The target is a cytoplasmic protein from Eubacteriales, possibly just one domain of it.

Target sequence: MADLENMAFLKLRPVSDTRLTEQVTPLLCPGEKIVQQYQGIRDGVLFTDRRIIAVNTQGFTGRKKAFVAMPYSRIQAYSIESAGVIDFDSEVRIWLAGLGMATFELVAGADIFALARLIGSGVPT

Starting binder: MLELKLGSLRIRIIERNGRLYLEVYDENASDEDSKKLFKAEVREFRIEKLDDNIIDIYIRTEKGKLILLGLRAEE

The predicted pose of the binder on its target:
Amino acid sequence: MADLENMAFLKLRPVSDTRLTEQVTPLLCPGEKIVQQYQGIRDGVLFTDRRIIAVNTQGFTGRKKAFVAMPYSRIQAYSIESAGVIDFDSEVRIWLAGLGMATFELVAGADIFALARLIGSGVPT
Amino acid sequence: MLELKLGSLRIRIIERNGRLYLEVYDENASDEDSKKLFKAEVREFRIEKLDDNIIDIYIRTEKGKLILLGLRAEE
């Protein structure tokens, strides 16, 4: 039984540099666009127009990279939790059918409304 | 008690002792602890059905948190 119930991505801060983009570029589908990027304590998280990609960044050299893809089309449920004030941390949870839950803790400043629209409409038109 | 269905998901609005709770569970989950996806004591909620397979729920919890809960039926 695959189990994502304990996957947590903590202290995700928005980033705009190309380091995470370059790491995932070989994995992207034709035409897939990265919409938002976040850097957490030990993971990078990218939200594309099709899926969430988590990248485990390993040490100084970056020799080990682990990638987890969570397609929006496979999300059974998601929640975006906020205290209602932009200066507070937000929490995004997703439930993937048959695989469990992943939690994303976003520090203050994340555009949670853009994320809600992305996740809610992430199915290709 | 009010119950809405979305595929295998069940959305329940439960009143107990003057308090209001919103719960979502997956009736196909094999593990009792895995069945319940979401639970909150709520002050306000609004349910929006976007199509036959998609429900969005806007929640203000009793503690004042704002939650958008998006639910989708499996094929």
């Amino acid at each position: 039984m695959a189990d994502l119930e304990n996957m947590a991505f903590l202290k995700l801060r928005p980033v705009s540099d190309t380091r995470l983009t370059e790491q995932v570029t070989p994995l992207l589908c034709p035409g897939e666009k990265i919409v938002q990027q976040y850097q957490g304590i030990r993971d990078g998280v990218l939200f594309t127009d099709r899926r969430i990609i988590a990248v485990n960044t390993q040490g100084f050299t970056g020799r080990k990279k682990a990638f987890v893809a969570m397609p929006y089309s496979r999300i059974q449920a998601y929640s975006i939790e906020s205290a209602g004030v932009i200066d507070f941390d937000s929490e995004v949870r997703i439930w993937l059918a048959g695989l469990g839950m992943a939690t994303f803790e976003l520090v203050a400043g994340a555009d949670i409304f853009a994320l809600a629209r992305l996740i809610g409409s992430g199915v290709p038109t | 008690m009010l119950e809405l269905k979305l595929g295998s998901l069940r959305i329940r609005i439960i009143e107990r002792n003057g308090r209001l709770y919103l719960e979502v569970y997956d009736e196909n989950a094999s593990d009792e602890d895995s069945k319940k996806l979401f639970k909150a004591e709520v002050r306000e909620f609004r349910i929006e059905k976007l199509d036959d397979n998609i429900i969005d729920i806007y929640i203000r919890t009793e503690k004042g948190k704002l939650i958008l809960l998006g639910l989708r039926a499996e094929e």

All structures and binding outcomes here are computed predictions, not measurements.

## Trial 1: position 70

With the starting design as the reference, the binder gets leucine in place of Gly70, whose backbone hydrogen-bonds to that of target Tyr78. The predicted verdict is an impaired binder. The model finds no reliable docking, perhaps because leucine disturbs the pairing between binder and target strands.

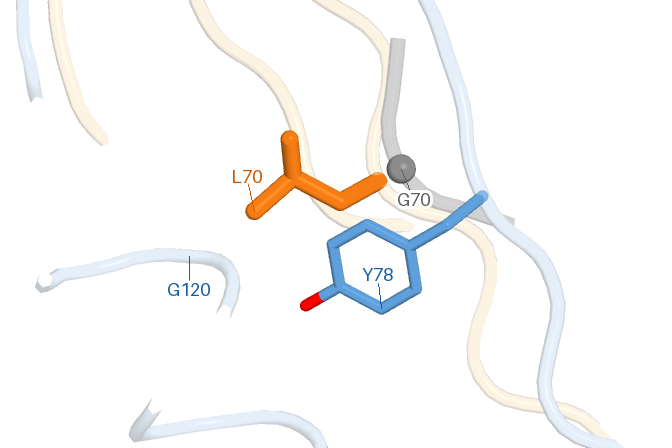
Leucine in place of Gly70 near target Tyr78 and Gly120, with the old residue gray, the new one orange and the target's residues blue. Dashes in these pictures mark polar contacts in a single prediction; only those that persist from model to model count as bonds in the text.

## Trial 2: positions 34, 66 and 70

This trial puts tyrosine in place of Ser34, serine in place of Leu66 and tryptophan in place of Gly70. Ser34 has no consistent target contact, Leu66 pairs with target Ser82 and touches Gly84, and Gly70 pairs with target Tyr78. The predicted interaction is roughly preserved, and the reference stays.

Both backbone pairings survive. Tyr34 hydrogen-bonds to target Asp3 and Glu5, Trp70 lies against target Gln76, Ala77 and Tyr78, and Ser66 loses the Gly84 contact. Gains may offset costs, but bulk at position 70 evidently need not prevent docking.

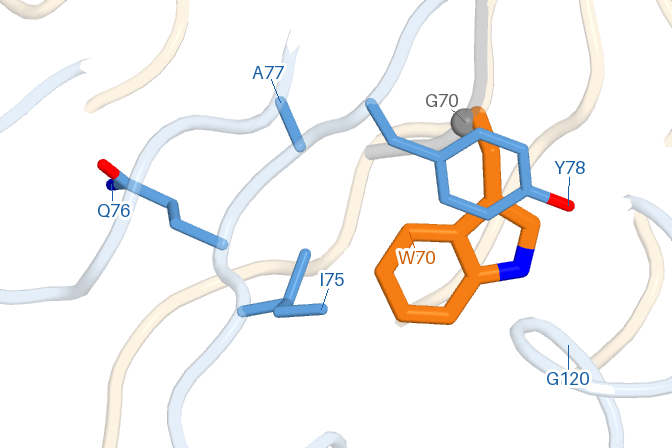
Tryptophan in place of Gly70, with target Gln76, Ala77 and Tyr78.

## Trial 3: position 72

Alanine goes in place of binder Arg72, which pairs with target Gln76 and hydrogen-bonds to the backbone of target Tyr72, Ile119 and Gly120. The modelled bond is weaker than in the reference. No dependable complex emerges, plausibly because a methyl group cannot replace arginine's side-chain hydrogen bonds.

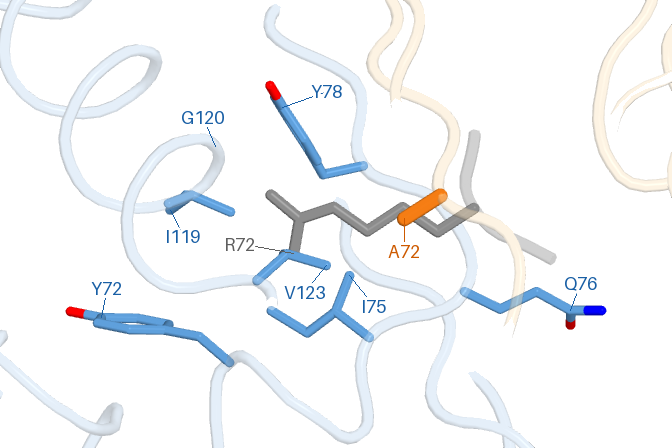
Alanine in place of Arg72, with target Tyr72, Gln76, Ile119 and Gly120.

## Trial 4: positions 37 and 68

The mutations are serine in place of Leu37, which rests on target Trp95, and methionine in place of Leu68, which touches target Tyr78 and pairs with Ile80. The prediction is a poorer binder. Its placement is uncertain. Small, polar serine probably covers tryptophan badly, though either mutation could be responsible.

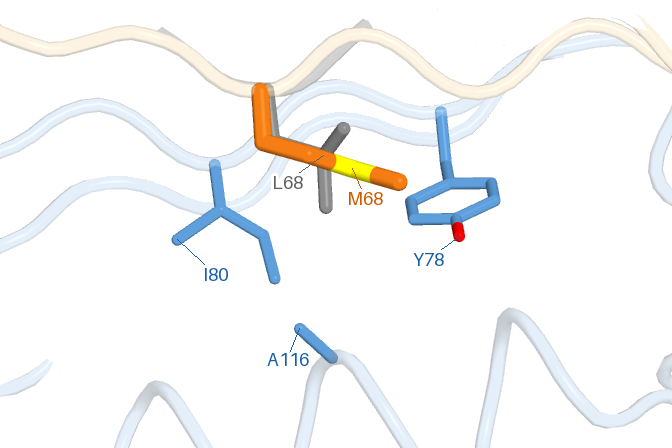
Methionine in place of Leu68, with target Tyr78, Ile80 and Ala116.

## Trial 5: position 67

Valine goes in place of Ile67, which leans on target Glu81. Predicted binding holds about level, so isoleucine stays. Valine keeps the contact and is likewise a beta-branched residue suited to strands, so the missing carbon seems dispensable.

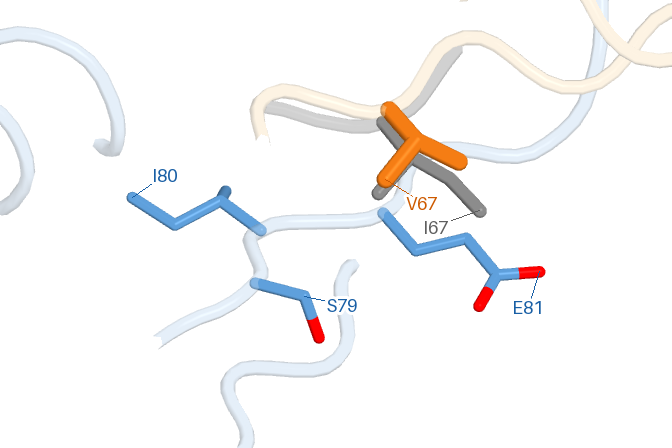
Valine in place of Ile67, with target Ser79, Ile80 and Glu81.

## Trial 6: positions 72 and 74

Here the binder has asparagine in place of Arg72, which bonds to target Tyr72, Gln76, Ile119 and Gly120, and phenylalanine in place of Glu74, which touches target Ala97. The computed bond is about as strong as in the reference, and neither mutation is kept.

Asn72 retains the Gln76 pairing and hydrogen-bonds to the backbone of target Ile75. Phe74 spreads over target Arg74, Ile75, Gln76 and Ala97. Together these contacts may compensate for arginine's lost reach.

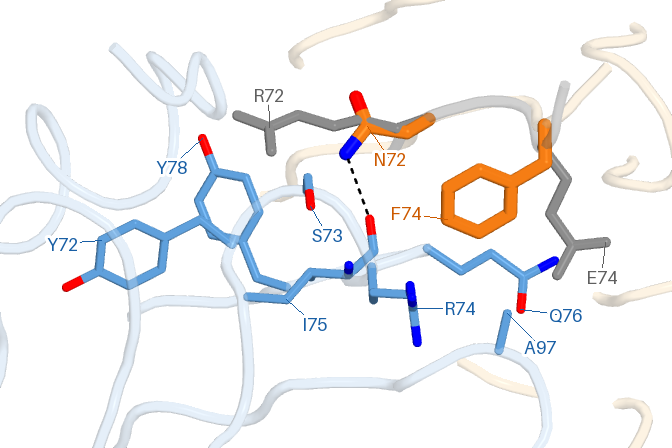
Asparagine in place of Arg72 and phenylalanine in place of Glu74, with target Arg74, Ile75, Gln76 and Ala97.

## Trial 7: position 66

Serine in place of Leu66 now comes alone, at the residue that pairs with target Ser82 and touches Gly84. The predicted verdict is an equivalent binder, leaving the reference unchanged. The backbone bond persists without the Gly84 contact, suggesting that leucine's side chain adds little.

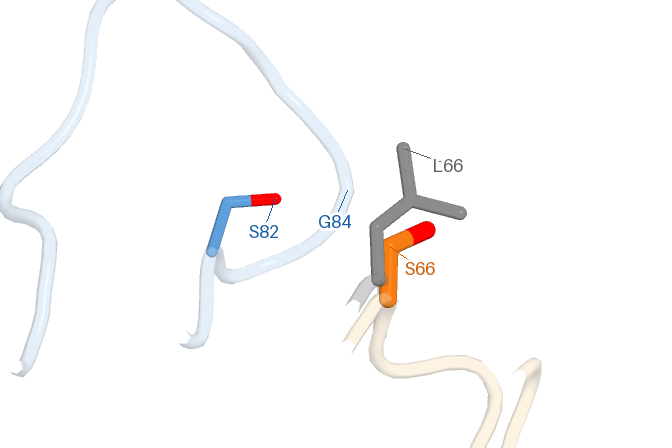
Serine in place of Leu66, with target Ser82 and Gly84.

## Trial 8: positions 69, 70 and 74

This variant has valine in place of Leu69, proline in place of Gly70 and arginine in place of Glu74. The old residues contact target Ser79, Tyr78 and Ala97, respectively. The predicted interaction is undermined. No convincing pose appears. Proline is the natural suspect, lacking the amide hydrogen used in strand pairing, but it is not tested alone.

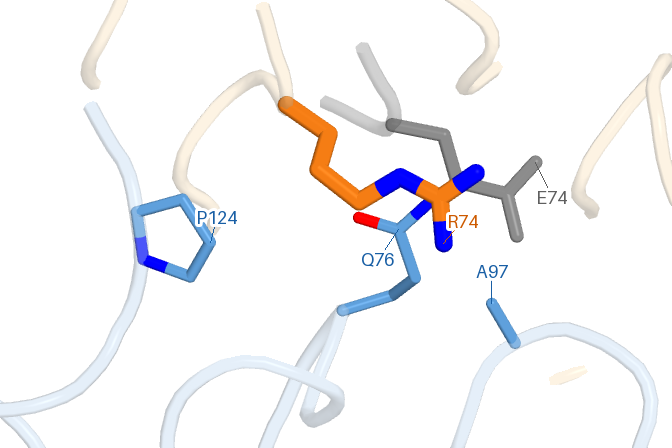
Arginine in place of Glu74, with target Gln76, Ala97 and Pro124.

## Trial 9: position 72

Threonine goes in place of Arg72, the binder's link to the backbone of target Tyr72, Gln76, Ile119 and Gly120. The expected bond is weaker than in the reference. Docking is again unreliable, and threonine is probably too short to take over arginine's hydrogen bonds.

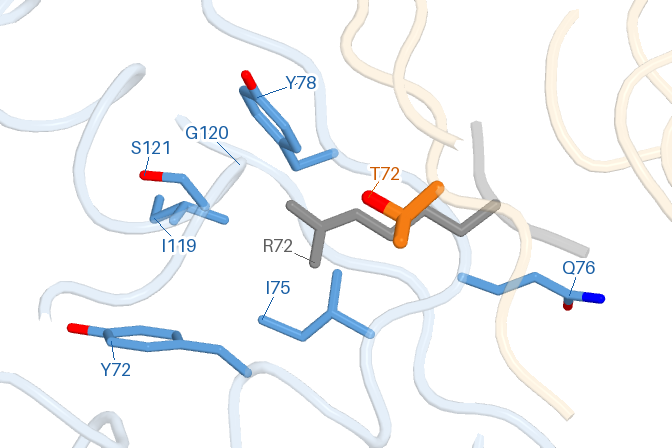
Threonine in place of Arg72, with target Tyr72, Gln76, Ile119 and Gly120.

## Trial 10: positions 37 and 65

The binder takes methionine in place of Leu37, which sits on target Trp95, and arginine in place of Lys65, which forms a salt bridge with target Glu81. The prediction is an improved binder, and it becomes the reference.

Both contacts remain. Flexible methionine may fit the indole ring better, and arginine may grip the carboxylate better, but their contributions cannot be separated.

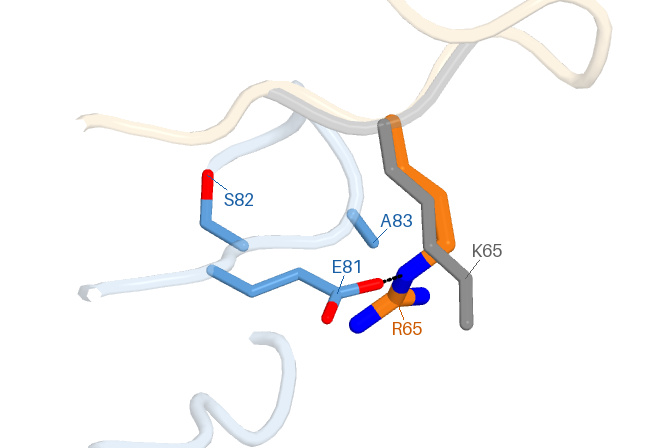
Arginine in place of Lys65, with target Glu81, Ser82 and Ala83.

## Trial 11: position 66

Tyrosine goes in place of Leu66, which pairs with target Ser82 and touches Gly84. The modelled interaction is strengthened, and the mutation is carried forward. Tyr66 has the same partners, so the contacts alone do not explain the gain. A flat ring may cover the exposed glycine backbone in a way that neither leucine nor serine can.

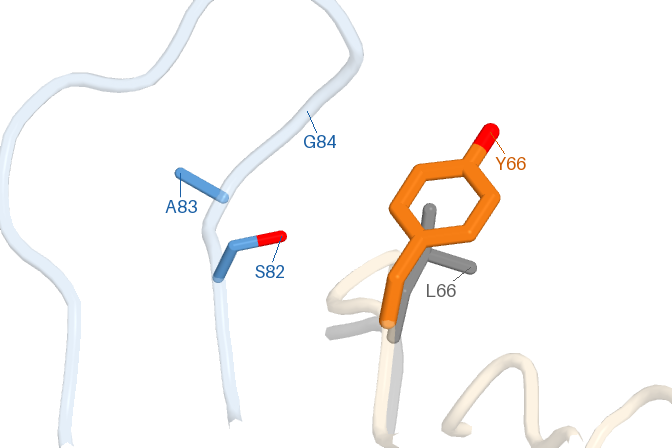
Tyrosine in place of Leu66, with target Ser82, Ala83 and Gly84.

## Trial 12: position 68

Phenylalanine goes in place of Leu68, whose steady contact in this reference is its backbone pairing with target Ile80. The predicted bond is about as strong as before, so leucine stays. Phe68 keeps the pairing and adds contact with target Tyr78, apparently fitting without much benefit.

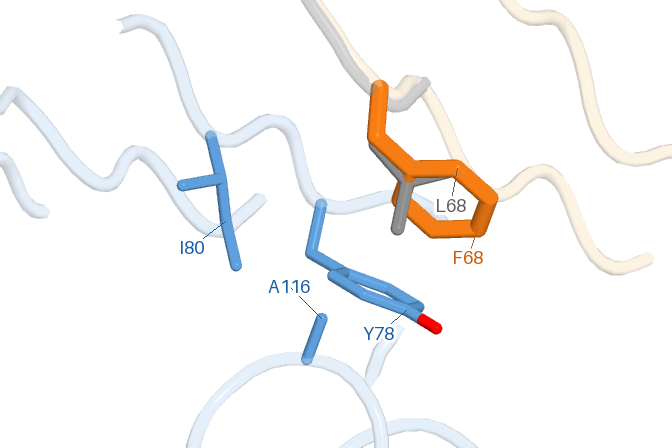
Phenylalanine in place of Leu68, with target Tyr78, Ile80 and Ala116.

## Trial 13: positions 38, 65 and 69

The mutations are tyrosine in place of Phe38, methionine in place of Arg65 and methionine in place of Leu69. Phe38 grazes target Ser79, Leu69 rests on it, and Arg65 salt-bridges to target Glu81 while touching Ser82 and Ala83. The predicted verdict is a severely impaired binder. It has no trustworthy pose. Neutral methionine cannot form the salt bridge, a likely cost, though the other mutations may contribute.

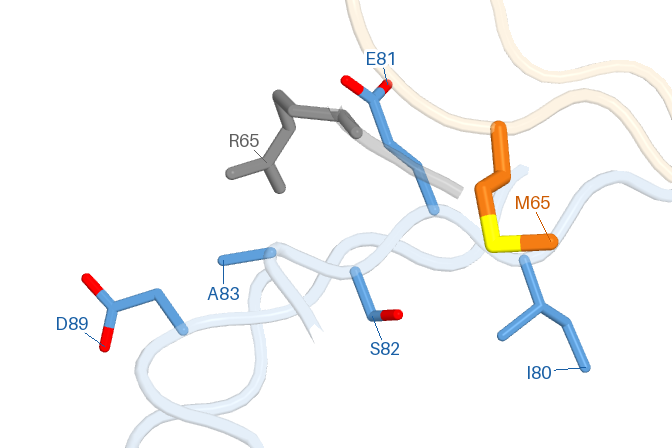
Methionine in place of Arg65, overlaid on the earlier design's pose, with target Glu81, Ser82 and Ala83.

## Trial 14: position 74

Leucine goes in place of binder Glu74, a loop residue with no persistent target contact in this reference. The computed interaction is strengthened, making this the new reference. Leu74 settles against target Arg74 and Gln76, probably covering the nonpolar stretches of their side chains.

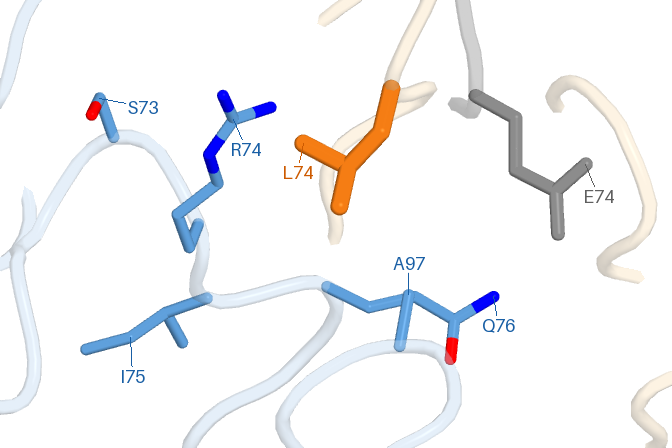
Leucine in place of Glu74, with target Arg74, Gln76 and Ala97.

## Trial 15: positions 37 and 72

This trial puts serine in place of Met37, which covers target Trp95, and threonine in place of Arg72, which bonds to the backbone of target Gln76 and Gly120. The predicted bond is far weaker than in the reference.

Ser37 hardly reaches Trp95, and Thr72 keeps only the Gln76 pairing. Binder Leu74 also shifts from target Arg74 to Pro124. New contacts elsewhere apparently cannot make up for shortening both side chains.

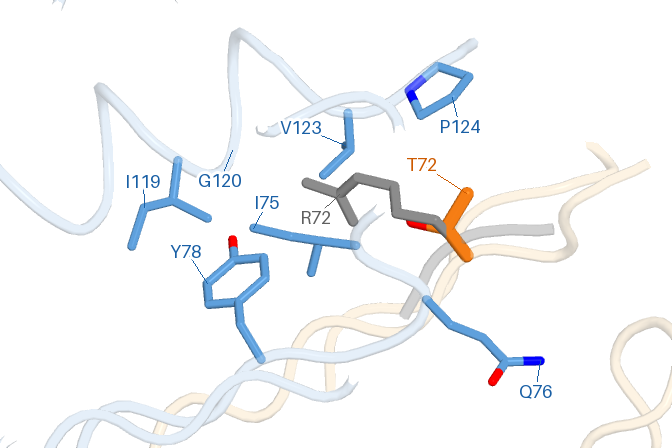
Threonine in place of Arg72, with target Gln76, Tyr78 and Gly120.

## Trial 16: position 70

Glutamine goes in place of Gly70, the backbone partner of target Tyr78. The model predicts an impaired binder. Gln70 keeps the pairing and presses on Tyr78, but binder Arg72 trades its bond to target Gly120 for other contacts, and binder Leu71 leaves target Ala77. The cost may lie in this rearrangement.

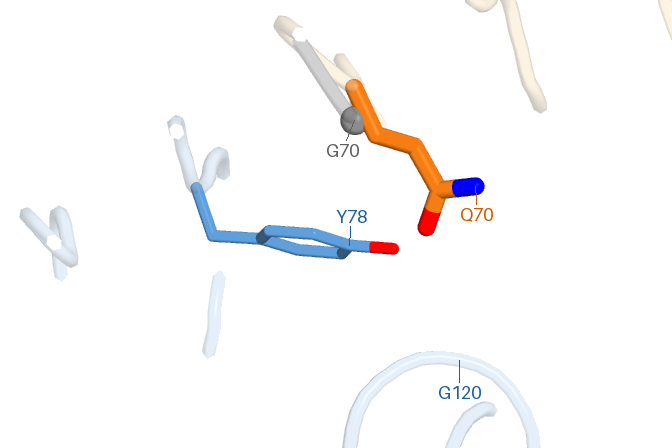
Glutamine in place of Gly70, with target Tyr78 and Gly120.

## Trial 17: positions 6, 8 and 25

The binder gets alanine in place of Leu6, tyrosine in place of Ser8 and phenylalanine in place of Tyr25. Only Ser8 steadily contacts the target, through a hydrogen bond to Gln76. The predicted interaction is strengthened, and all three mutations join the reference.

Tyr8 also bonds to Gln76, Ala6 and Phe25 make no steady target contact, and binder Leu71 loses target Ala77. These contacts do not account for the gain, and no single mutation can be credited.

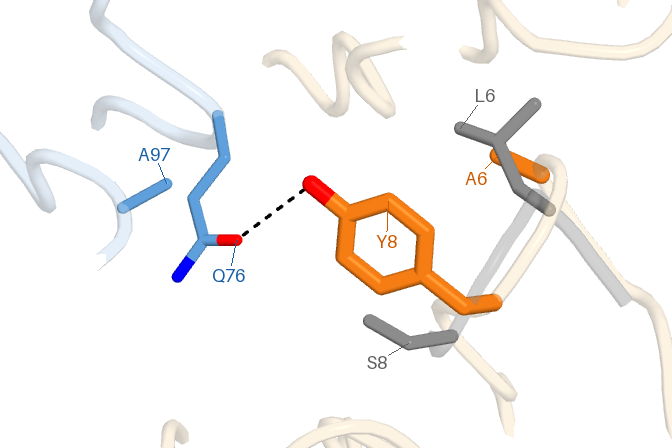
Tyrosine in place of Ser8 and alanine in place of Leu6, with target Gln76 and Ala97.

## Trial 18: position 70

Glutamine in place of Gly70, which still pairs with target Tyr78, is tried on the updated reference. The modelled bond is weaker. Gln70 again contacts Tyr78, while binder Arg72 gains hydrogen bonds to the backbone of target Ile75 and Ile119. The contacts leave the loss unexplained, and extra hydrogen bonds clearly do not guarantee a better prediction.

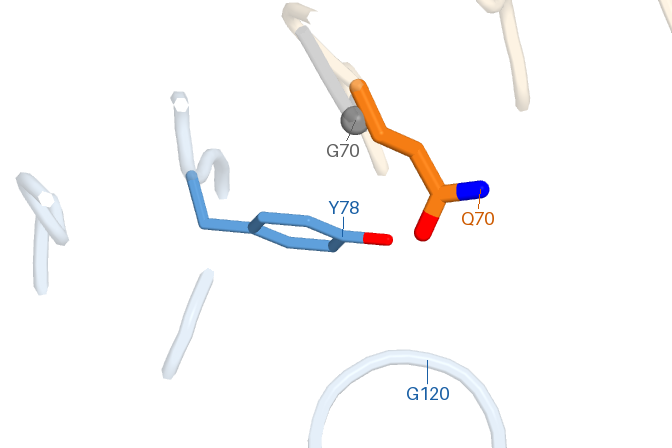
Glutamine in place of Gly70 in the updated binder, with target Tyr78 and Gly120.

## Trial 19: position 9

Glutamine goes in place of Leu9, which only brushes target Gln76. The predicted verdict is a greatly impaired binder. No reliable complex forms in the model. So light a contact hardly explains this, and leucine may instead support the binder's own fold.

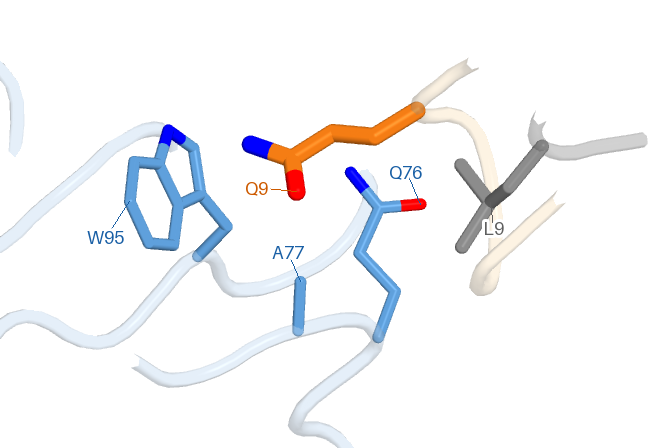
Glutamine in place of Leu9, overlaid on the earlier design's pose, with target Gln76, Ala77 and Trp95.

## What the predictions favor

The best design comes from trial 17 and is predicted to bind far better than the start, with a confidently modelled interface. It carries Ala6, Tyr8, Phe25, Met37, Arg65, Tyr66 and Leu74.

Final binder: MLELKAGYLRIRIIERNGRLYLEVFDENASDEDSKKMFKAEVREFRIEKLDDNIIDIYIRTEKGRYILLGLRALE

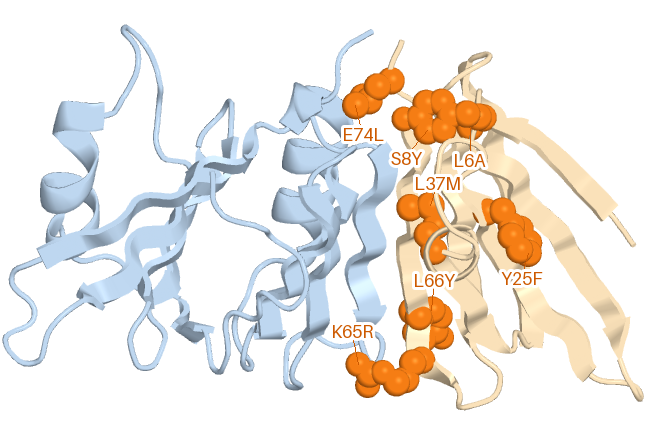
The final complex, with the target pale blue, the binder pale orange and side chains that differ from the start as orange spheres.

The predictions favor a binder strand laid along the target's, with binder residues 66, 68, 70 and 72 pairing with target Ser82, Ile80, Tyr78 and Gln76, respectively. Around it, they favor a positive charge at 65 for target Glu81, tyrosine at 66 over target Ala83 and Gly84, methionine at 37 on target Trp95, and leucine at 74 against target Arg74 and Gln76. Binder Tyr8 and Asp26 supply hydrogen bonds to target Gln76.

Arginine is the safest choice at 72, where it finally lies against target Tyr78 and Val123, and glycine is safest at 70. Asparagine and tryptophan, respectively, hold level there only alongside other mutations. Positions 67 and 68 tolerate valine and phenylalanine, respectively.

The predictions argue against leucine or glutamine at 70, alanine or threonine at 72, and glutamine at 9. Proline at 70, serine at 37 and losing the charge at 65 also look risky, although each is seen only in combination.